The target was an AraC-type arabinose-binding/dimerisation domain-containing protein from a Chloroflexota bacterium.

Target sequence: MEHEEPKRRQPEERFAGSEHLFDLLASADGLRKEAEPARQGHRQITLFHHGGLSVVLFDFEAGGRLSDHSADGVVAIQTIGGMIDVATREATRELPAGSLLVLEPNVVHEVVARAPSQMLLTVHLRHD

Starting binder sequence: MKNYFNSGEELLNYINKLDLTSEELQDYFFKIVQVVPPLDDLYYDLEQKGVFKKSKKESKKLFIEEYKKWMKKYPDYFKFKIKLQ

Predicted complex (target, then binder):
């Protein structure tokens, strides 16, 4: 049965259990096929959340972006496919597929996709 | 303009005081999601319900109603401390 009911599984189902395996490219394809238009050239989903940890997948159109922001925690940015630029106060770094960039807490950054891209963002917000 | 929030409830109280159009509300909450990623599930739910495509008054009313429901159902998502740029 196909219908327009929720396209994403609910958080309590999606985060249930003790082991979570993701196909990142298939998940990004799902984001790209969602009916709602991409805002600022991307769509995102938190694949997993527990405590202060969030694992977030982004699907970017070419020129898609995340405006300047920071997290009060360590951020790991991985390019799964395509090419993204990550700009910080220190530099703009090119992150082709396979790149990993780790930012200390409170480092302000902006992300811009040069081409259609898939990005995995893992953030661990400090507690207390 | 307030840019520091100690919880999801504090954020909601602030949003309730703002006089935002539907588009401005969507833009504001979109920015929040960038710093509190689990709220992207709430953002998706609001999109699916067409909340941001309604009148200014109705969008705000529905946003607040859904936000409160999510705070009750998923309290862990709303235990954040954030500082906006």
């Amino acid at each position: 049965m196909e219908h327009e009911e929720p396209k994403r599984r609910q958080p309590e189902e999606r985060f249930a259990g003790s082991e979570h395996l993701f196909d990142l490219l298939a998940s990004a394809d799902g984001l790209r096929k969602e009916a709602e238009p991409a805002r600022q050239g991307h769509r995102q989903i938190t694949l997993f959340h527990h405590g202060g940890l969030s694992v977030v997948l982004f699907d970017f159109e070419a020129g898609g972006r995340l405006s300047d922001h920071s997290a009060d925690g360590v951020v790991a940015i991985q390019t799964i496919g395509g090419m993204i630029d990550v700009a910080t106060r220190e530099a703009t770094r090119e992150l082709p597929a396979g790149s990993l960039l780790v930012l200390e807490p409170n480092v302000v950054h902006e992300v811009v996709a040069r081409a259609p891209s898939q990005m995995l963002l893992t953030v661990h917000l400090r507690h207390d | 303009m307030k840019n520091y929030f100690n919880s999801g409830e504090e954020l909601l109280n602030y949003i309730n005081k703002l006089d935002l159009t539907s588009e401005e509300l969507q833009d504001y909450f979109f920015k929040i999601v960038q710093v509190v990623p689990p709220l992207d599930d709430l953002y998706y739910d609001l999109e699916q319900k067409g909340v941001f495509k309604k009148s200014k008054k109705e969008s705000k009313k529905l946003f607040i109603e859904e936000y409160k429901k999510w705070m009750k159902k998923y309290p862990d998502y709303f235990k954040f401390k954030i500082k906006l740029q």

All structures and effects on binding were computed, and none was measured by experiment.

## Round 1: D40->E + E47->I

Predicted affinity declined from the starting design with D40->E + E47->I. The longer E40 kept the hydrogen bonds to target T46 and added a salt bridge to target R8. I47 still lay against target E36 but could not form glutamate's salt bridge with target R43, a plausible cost. The starting sequence remained the working design.

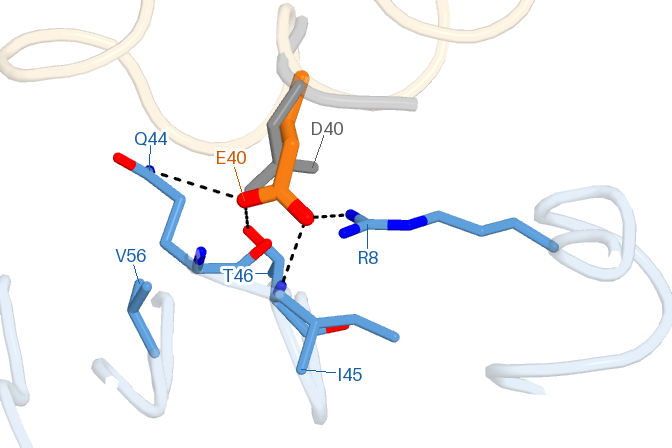
D40->E beside target R8, Q44, I45 and T46, with the old side chain gray, the new one orange and target residues blue. Only one of the repeated predictions is pictured each time, with dashes for its possible hydrogen bonds; a bond that most other predictions lack is treated as absent in the text.

## Round 2: Y44->V

For modelled binding, Y44->V was detrimental. In the binder's third helix, tyrosine had rested against target R8 and E34, whereas the short valine reached only R8. The salt bridge from binder E47 to target R43 also disappeared, suggesting that the ring supported neighbouring contacts. The edit was dropped.

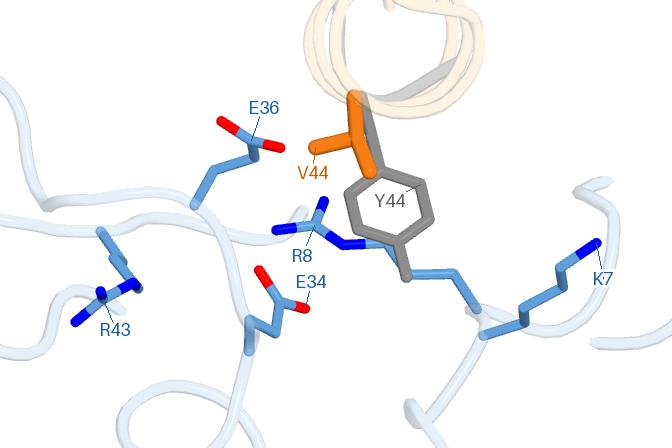
Y44->V with target R8, E34, E36 and R43.

## Round 3: Q26->W + D76->Y

Q26->W + D76->Y was predicted to reduce binding greatly. In the second helix, W26 still touched target R39 but lost glutamine's hydrogen bond to it. Y76, at a loop position with no stable contact before, settled against target G51. These modest changes did not explain so large a decline, and neither edit was kept.

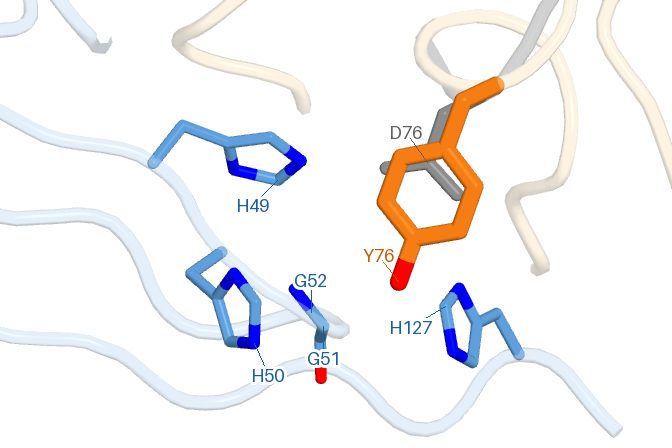
D76->Y with target H49, H50, G51 and H127.

## Round 4: Q26->S + D76->E

Computed affinity fell below that of the working design with Q26->S + D76->E. Serine retained the hydrogen bond to target R39 but not the packing, and E76 only grazed target H49 and G51. Binder E23 also lost its salt bridge to R39. Glutamine may suit this arginine by supplying both length and polarity, although neither round isolated it. Both edits were discarded.

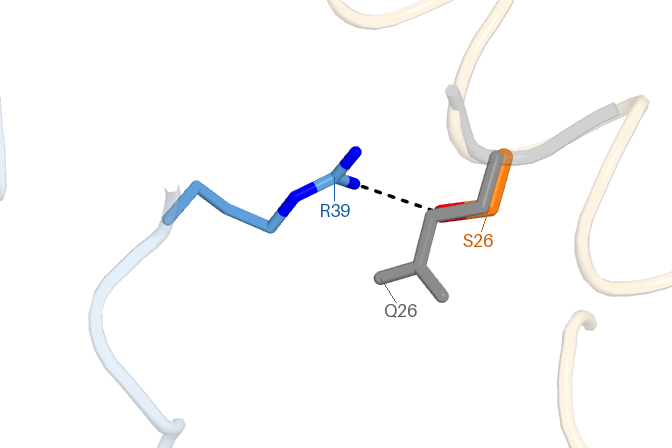
Q26->S with target R39.

## Round 5: V33->I + Y44->L

V33->I + Y44->L was unfavorable for predicted binding. I33 turned a marginal contact with target Q44 into packing and a backbone hydrogen bond, while binder Q34 lost its bond to that residue. L44 touched target R8 and E36 in place of R8 and E34. Leucine may have been a poor substitute for the flat ring, but the two effects could not be separated. The pair was set aside.

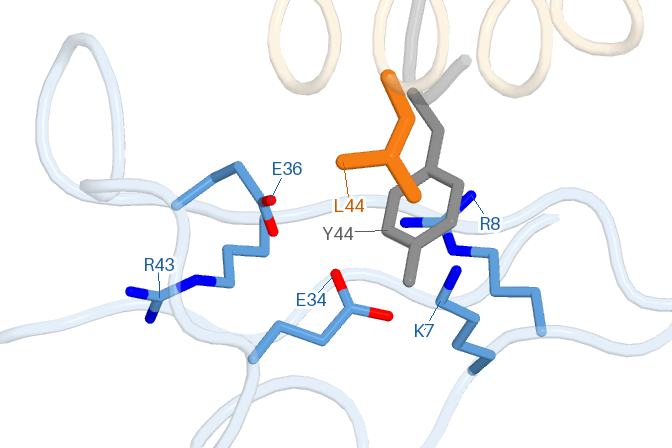
Y44->L with target R8, E34, E36 and R43.

## Round 6: E47->F

The prediction for E47->F was a large reduction in binding. Phenylalanine lay against target E36 and P37 and removed the like-charge pairing with E36, but it gave up the salt bridge to target R43. Hydrogen bonds from binder Q34 and Q48 were lost too. The charge pair apparently mattered more than the added nonpolar surface, and E47 stayed.

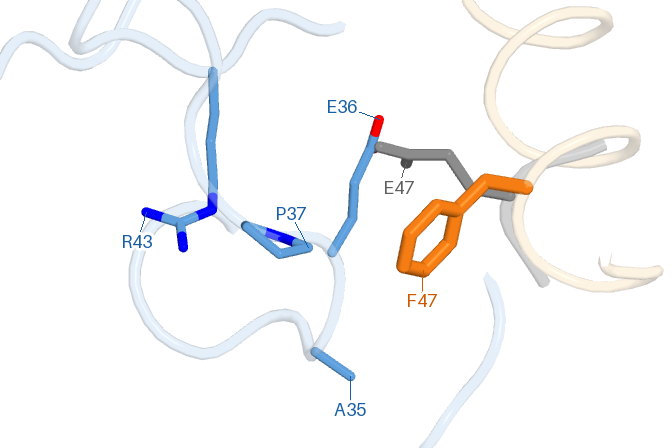
E47->F with target E36, P37 and R43.

## Round 7: F30->W + Q85->Y

Modelled affinity decreased with F30->W + Q85->Y. W30 preserved phenylalanine's contacts with target R39, Q40 and H42, reached target Q44 and bonded to the R39 backbone. At the C-terminus, Y85 exchanged a hydrogen bond to target S70 for a backbone bond to D68 and packing on D68, H69 and V108. Losses elsewhere, including binder E23's salt bridge to R39, may have outweighed these gains. Neither edit was retained.

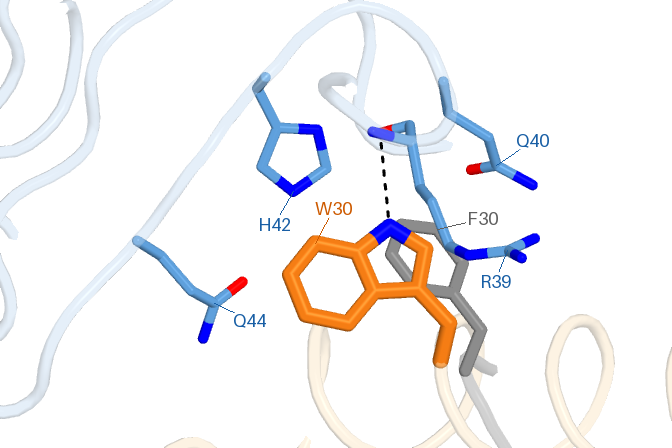
F30->W with target R39, Q40, H42 and Q44.

## Round 8: Y14->E

For computed binding, Y14->E was essentially neutral. Neither side chain at this first-helix position made a lasting contact with the target, which probably explains why a new charge mattered so little. The working design was unchanged.

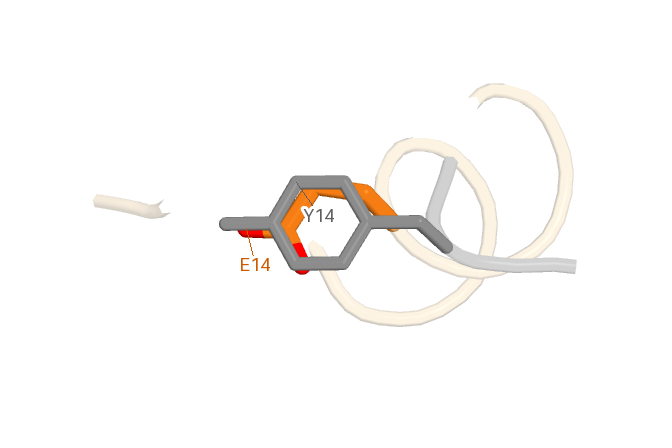
Y14->E, with no target residue close enough to be drawn.

## Round 9: E47->I

E47->I alone was predicted to weaken binding. As in round 1, isoleucine touched target E36 but lost the salt bridge to target R43, so this edit could produce a decline without D40->E. Together with round 6, the result pointed to a preference for an acidic side chain here. The edit was rejected.

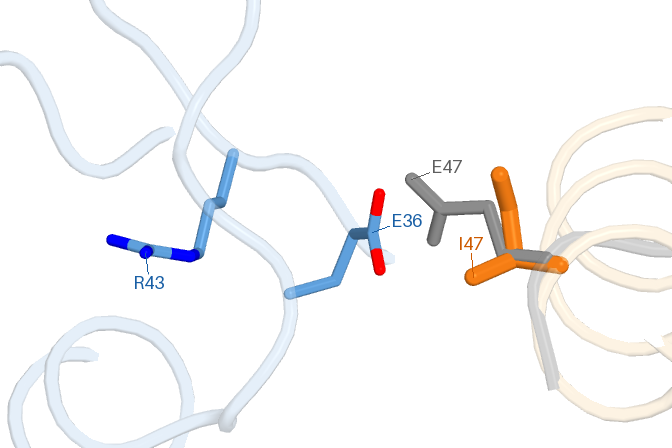
E47->I with target E36 and R43.

## Round 10: Q34->Y + D41->W

Predicted affinity dropped relative to the working design with Q34->Y + D41->W. Y34 traded a hydrogen bond to target Q44 for bonds to Q40 and H42 and packing on H42 and L66. W41 spread over target P11, R14, F15 and T46 but forfeited aspartate's salt bridge to R14. Losing that polar partner for the arginine may have contributed. The pair was not adopted.

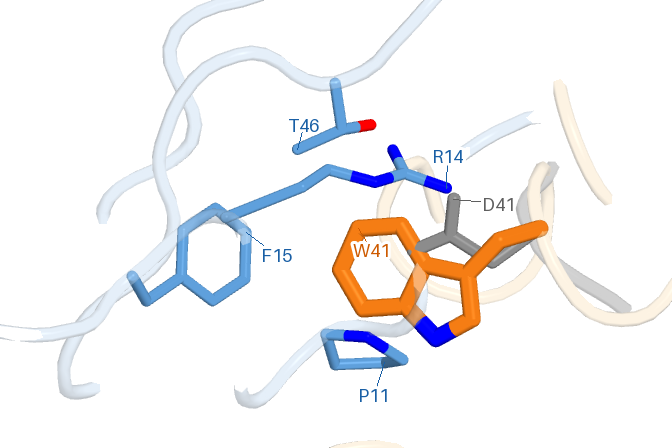
D41->W with target P11, R14, F15 and T46.

## Round 11: Q34->Y + D40->E

Q34->Y + D40->E was detrimental to modelled binding. Y34 bonded to target Q40 and lay against H42, L66, S67 and H69. E40 again paired with target R8, but this time lost the hydrogen bonds to target T46, and binder E47 lost its salt bridge to target R43. The new contacts seemingly did not make up for these polar links, and both edits were dropped.

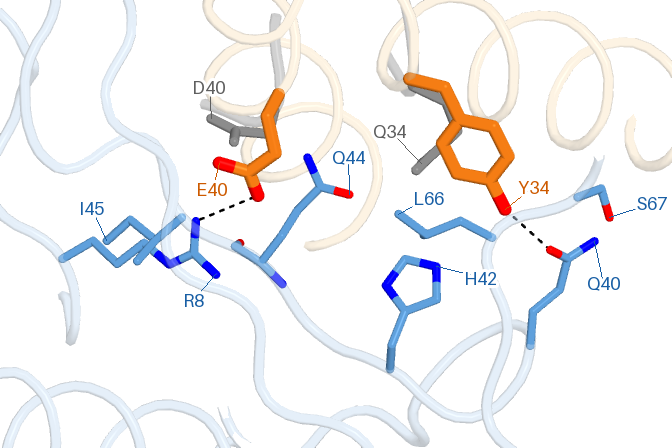
Q34->Y + D40->E with target R8, Q40, H42, Q44 and L66.

## Round 12: V33->A + K79->I

V33->A + K79->I was predicted to enhance binding greatly. Like valine, A33 only brushed target Q44. In the loop, I79 packed against target H127 and formed a backbone hydrogen bond to it, where lysine had made no stable contact. Binder Q34 rearranged, bonding to target Q40 and H42 and reaching Q44 through a backbone bond. The smaller neighbour may have let it settle, but neither edit could be credited alone. Both entered the working design.

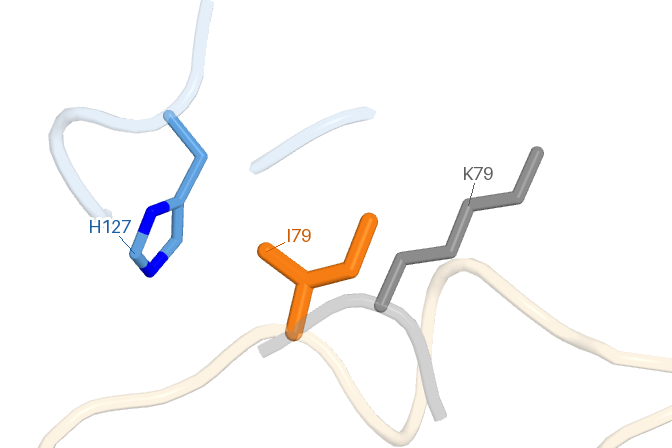
K79->I with target H127.

## Round 13: Y44->H

Computed affinity declined sharply from the new working design with Y44->H. Tyrosine had by now been lying against target R8, R43 and Q44, whereas histidine kept only R8, adding a hydrogen bond to it. Binder D45, E47 and Q48 lost their polar links to target Q10, R43 and R8, respectively. As with valine and leucine, a smaller side chain appeared unable to support this patch. Tyrosine was retained.

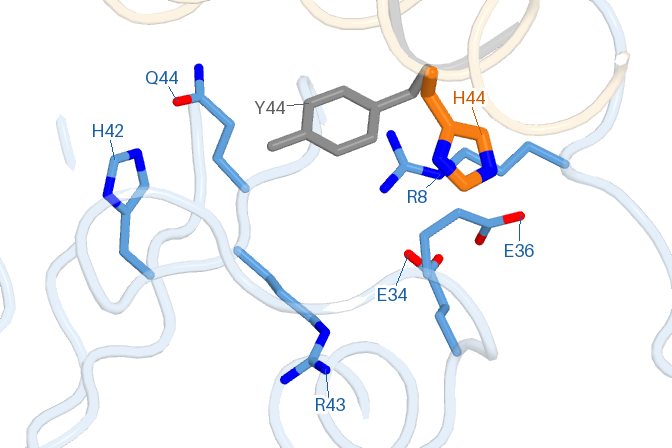
Y44->H with target R8, R43 and Q44.

## Round 14: P38->S + Y77->H

For predicted binding, P38->S + Y77->H was strongly detrimental. Proline had nestled against target T46 and H49, and tyrosine against target P11 and H49. S38 barely reached T46, and H77 barely reached H49. The binder shifted on the target, and its E23 and D27 lost their salt bridges to target R39. The two loop residues may together have held it in position, and both were left in place.

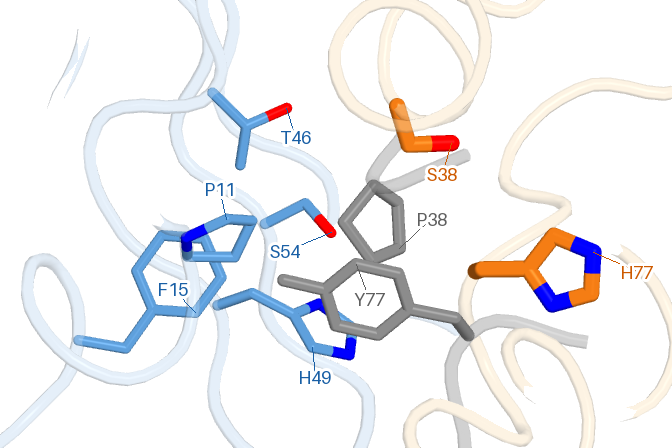
P38->S + Y77->H with target P11, T46 and H49.

## Round 15: V36->A

The prediction for V36->A was stronger binding. Neither side chain at this loop position contacted the target consistently, so the effect was presumably indirect, perhaps through loop geometry. Binder D40 gained a hydrogen bond to the backbone of target T46, binder K81 paired its backbone with target D72, and binder Q34 packed against target H42. I79 lost its packing on target H127. The edit was carried forward.

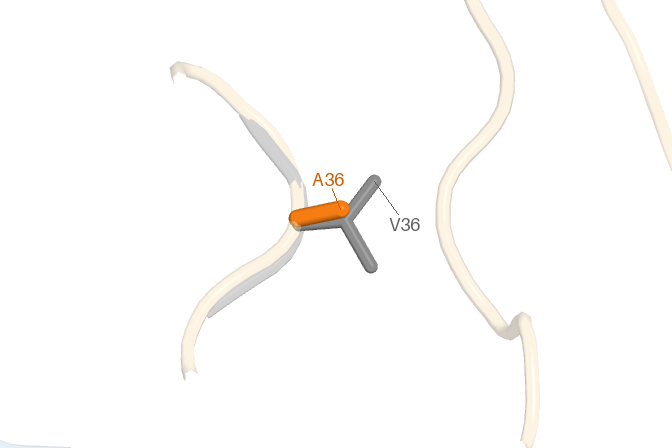
V36->A, with no target residue close enough to be drawn.

## Round 16: Q34->K + K81->H

Modelled affinity fell from that of the working design with Q34->K + K81->H. K34 bonded to target H42 and Q44 but no longer to Q40. H81 left target D72 and L125 for R126 and D128. Backbone bonds from binder K81, K83 and Q85 to target D72, S70 and D68 all vanished, and this loss of strand-like pairing was a likely cost. The pair was discarded.

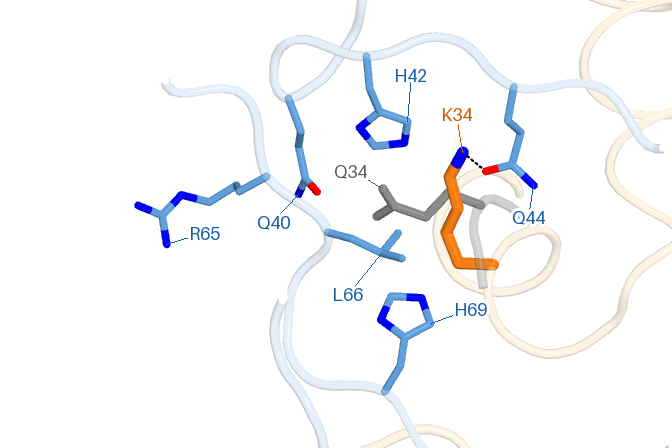
Q34->K with target Q40, H42, Q44, L66 and H69.

## Round 17: D41->N + Q85->N

D41->N + Q85->N was roughly neutral for predicted binding. N41 replaced the salt bridge to target R14 with a hydrogen bond and touched target P11. N85 kept the backbone bond to target D68 but no longer reached H69 or V108. Keeping both polar links may have been sufficient, although opposing effects could have cancelled. The working design stood.

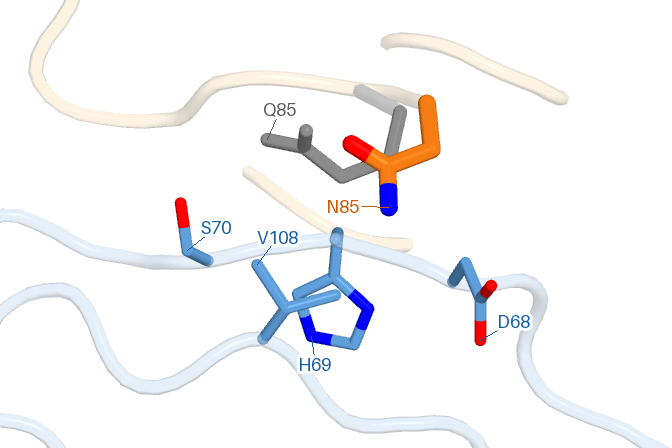
Q85->N with target D68, H69 and V108.

## Final design

The best design carried V33->A + V36->A + K79->I. Its modelled interface was confident, and it was predicted to bind far better than the start.

Final binder sequence: MKNYFNSGEELLNYINKLDLTSEELQDYFFKIAQVAPPLDDLYYDLEQKGVFKKSKKESKKLFIEEYKKWMKKYPDYFIFKIKLQ

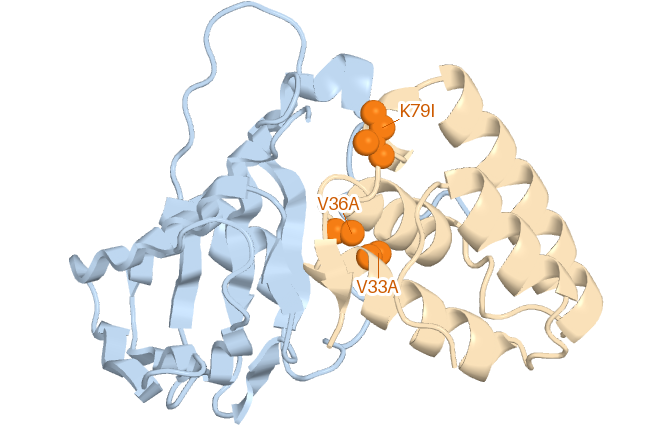
The final complex, with the target pale blue, the binder pale orange and side chains that differ from the start as orange spheres.

## What the predictions favored

Single edits argued most directly for a large aromatic residue at binder position 44, against target R8, R43 and Q44, and an acidic one at 47, paired with target R43. Smaller side chains at 44 and hydrophobic ones at 47 were to be avoided.

Evidence from paired edits was less direct. It favored keeping binder Q26 and F30 around target R39, which binder D27 also engaged, along with Q34 at target Q40 and H42, and D40 at target T46. Binder position 41 accepted aspartate or asparagine facing target R14. The rings of binder P38 and Y77 appeared to suit target H49, and binder residues 81, 83 and 85 supplied backbone pairing with target D72, S70 and D68.

Away from the main contacts, the predictions favored alanine at binder position 36, and alanine at 33 together with isoleucine at 79. They disfavored adding bulky aromatics at the expense of established polar links, even when the larger side chain touched more of the target.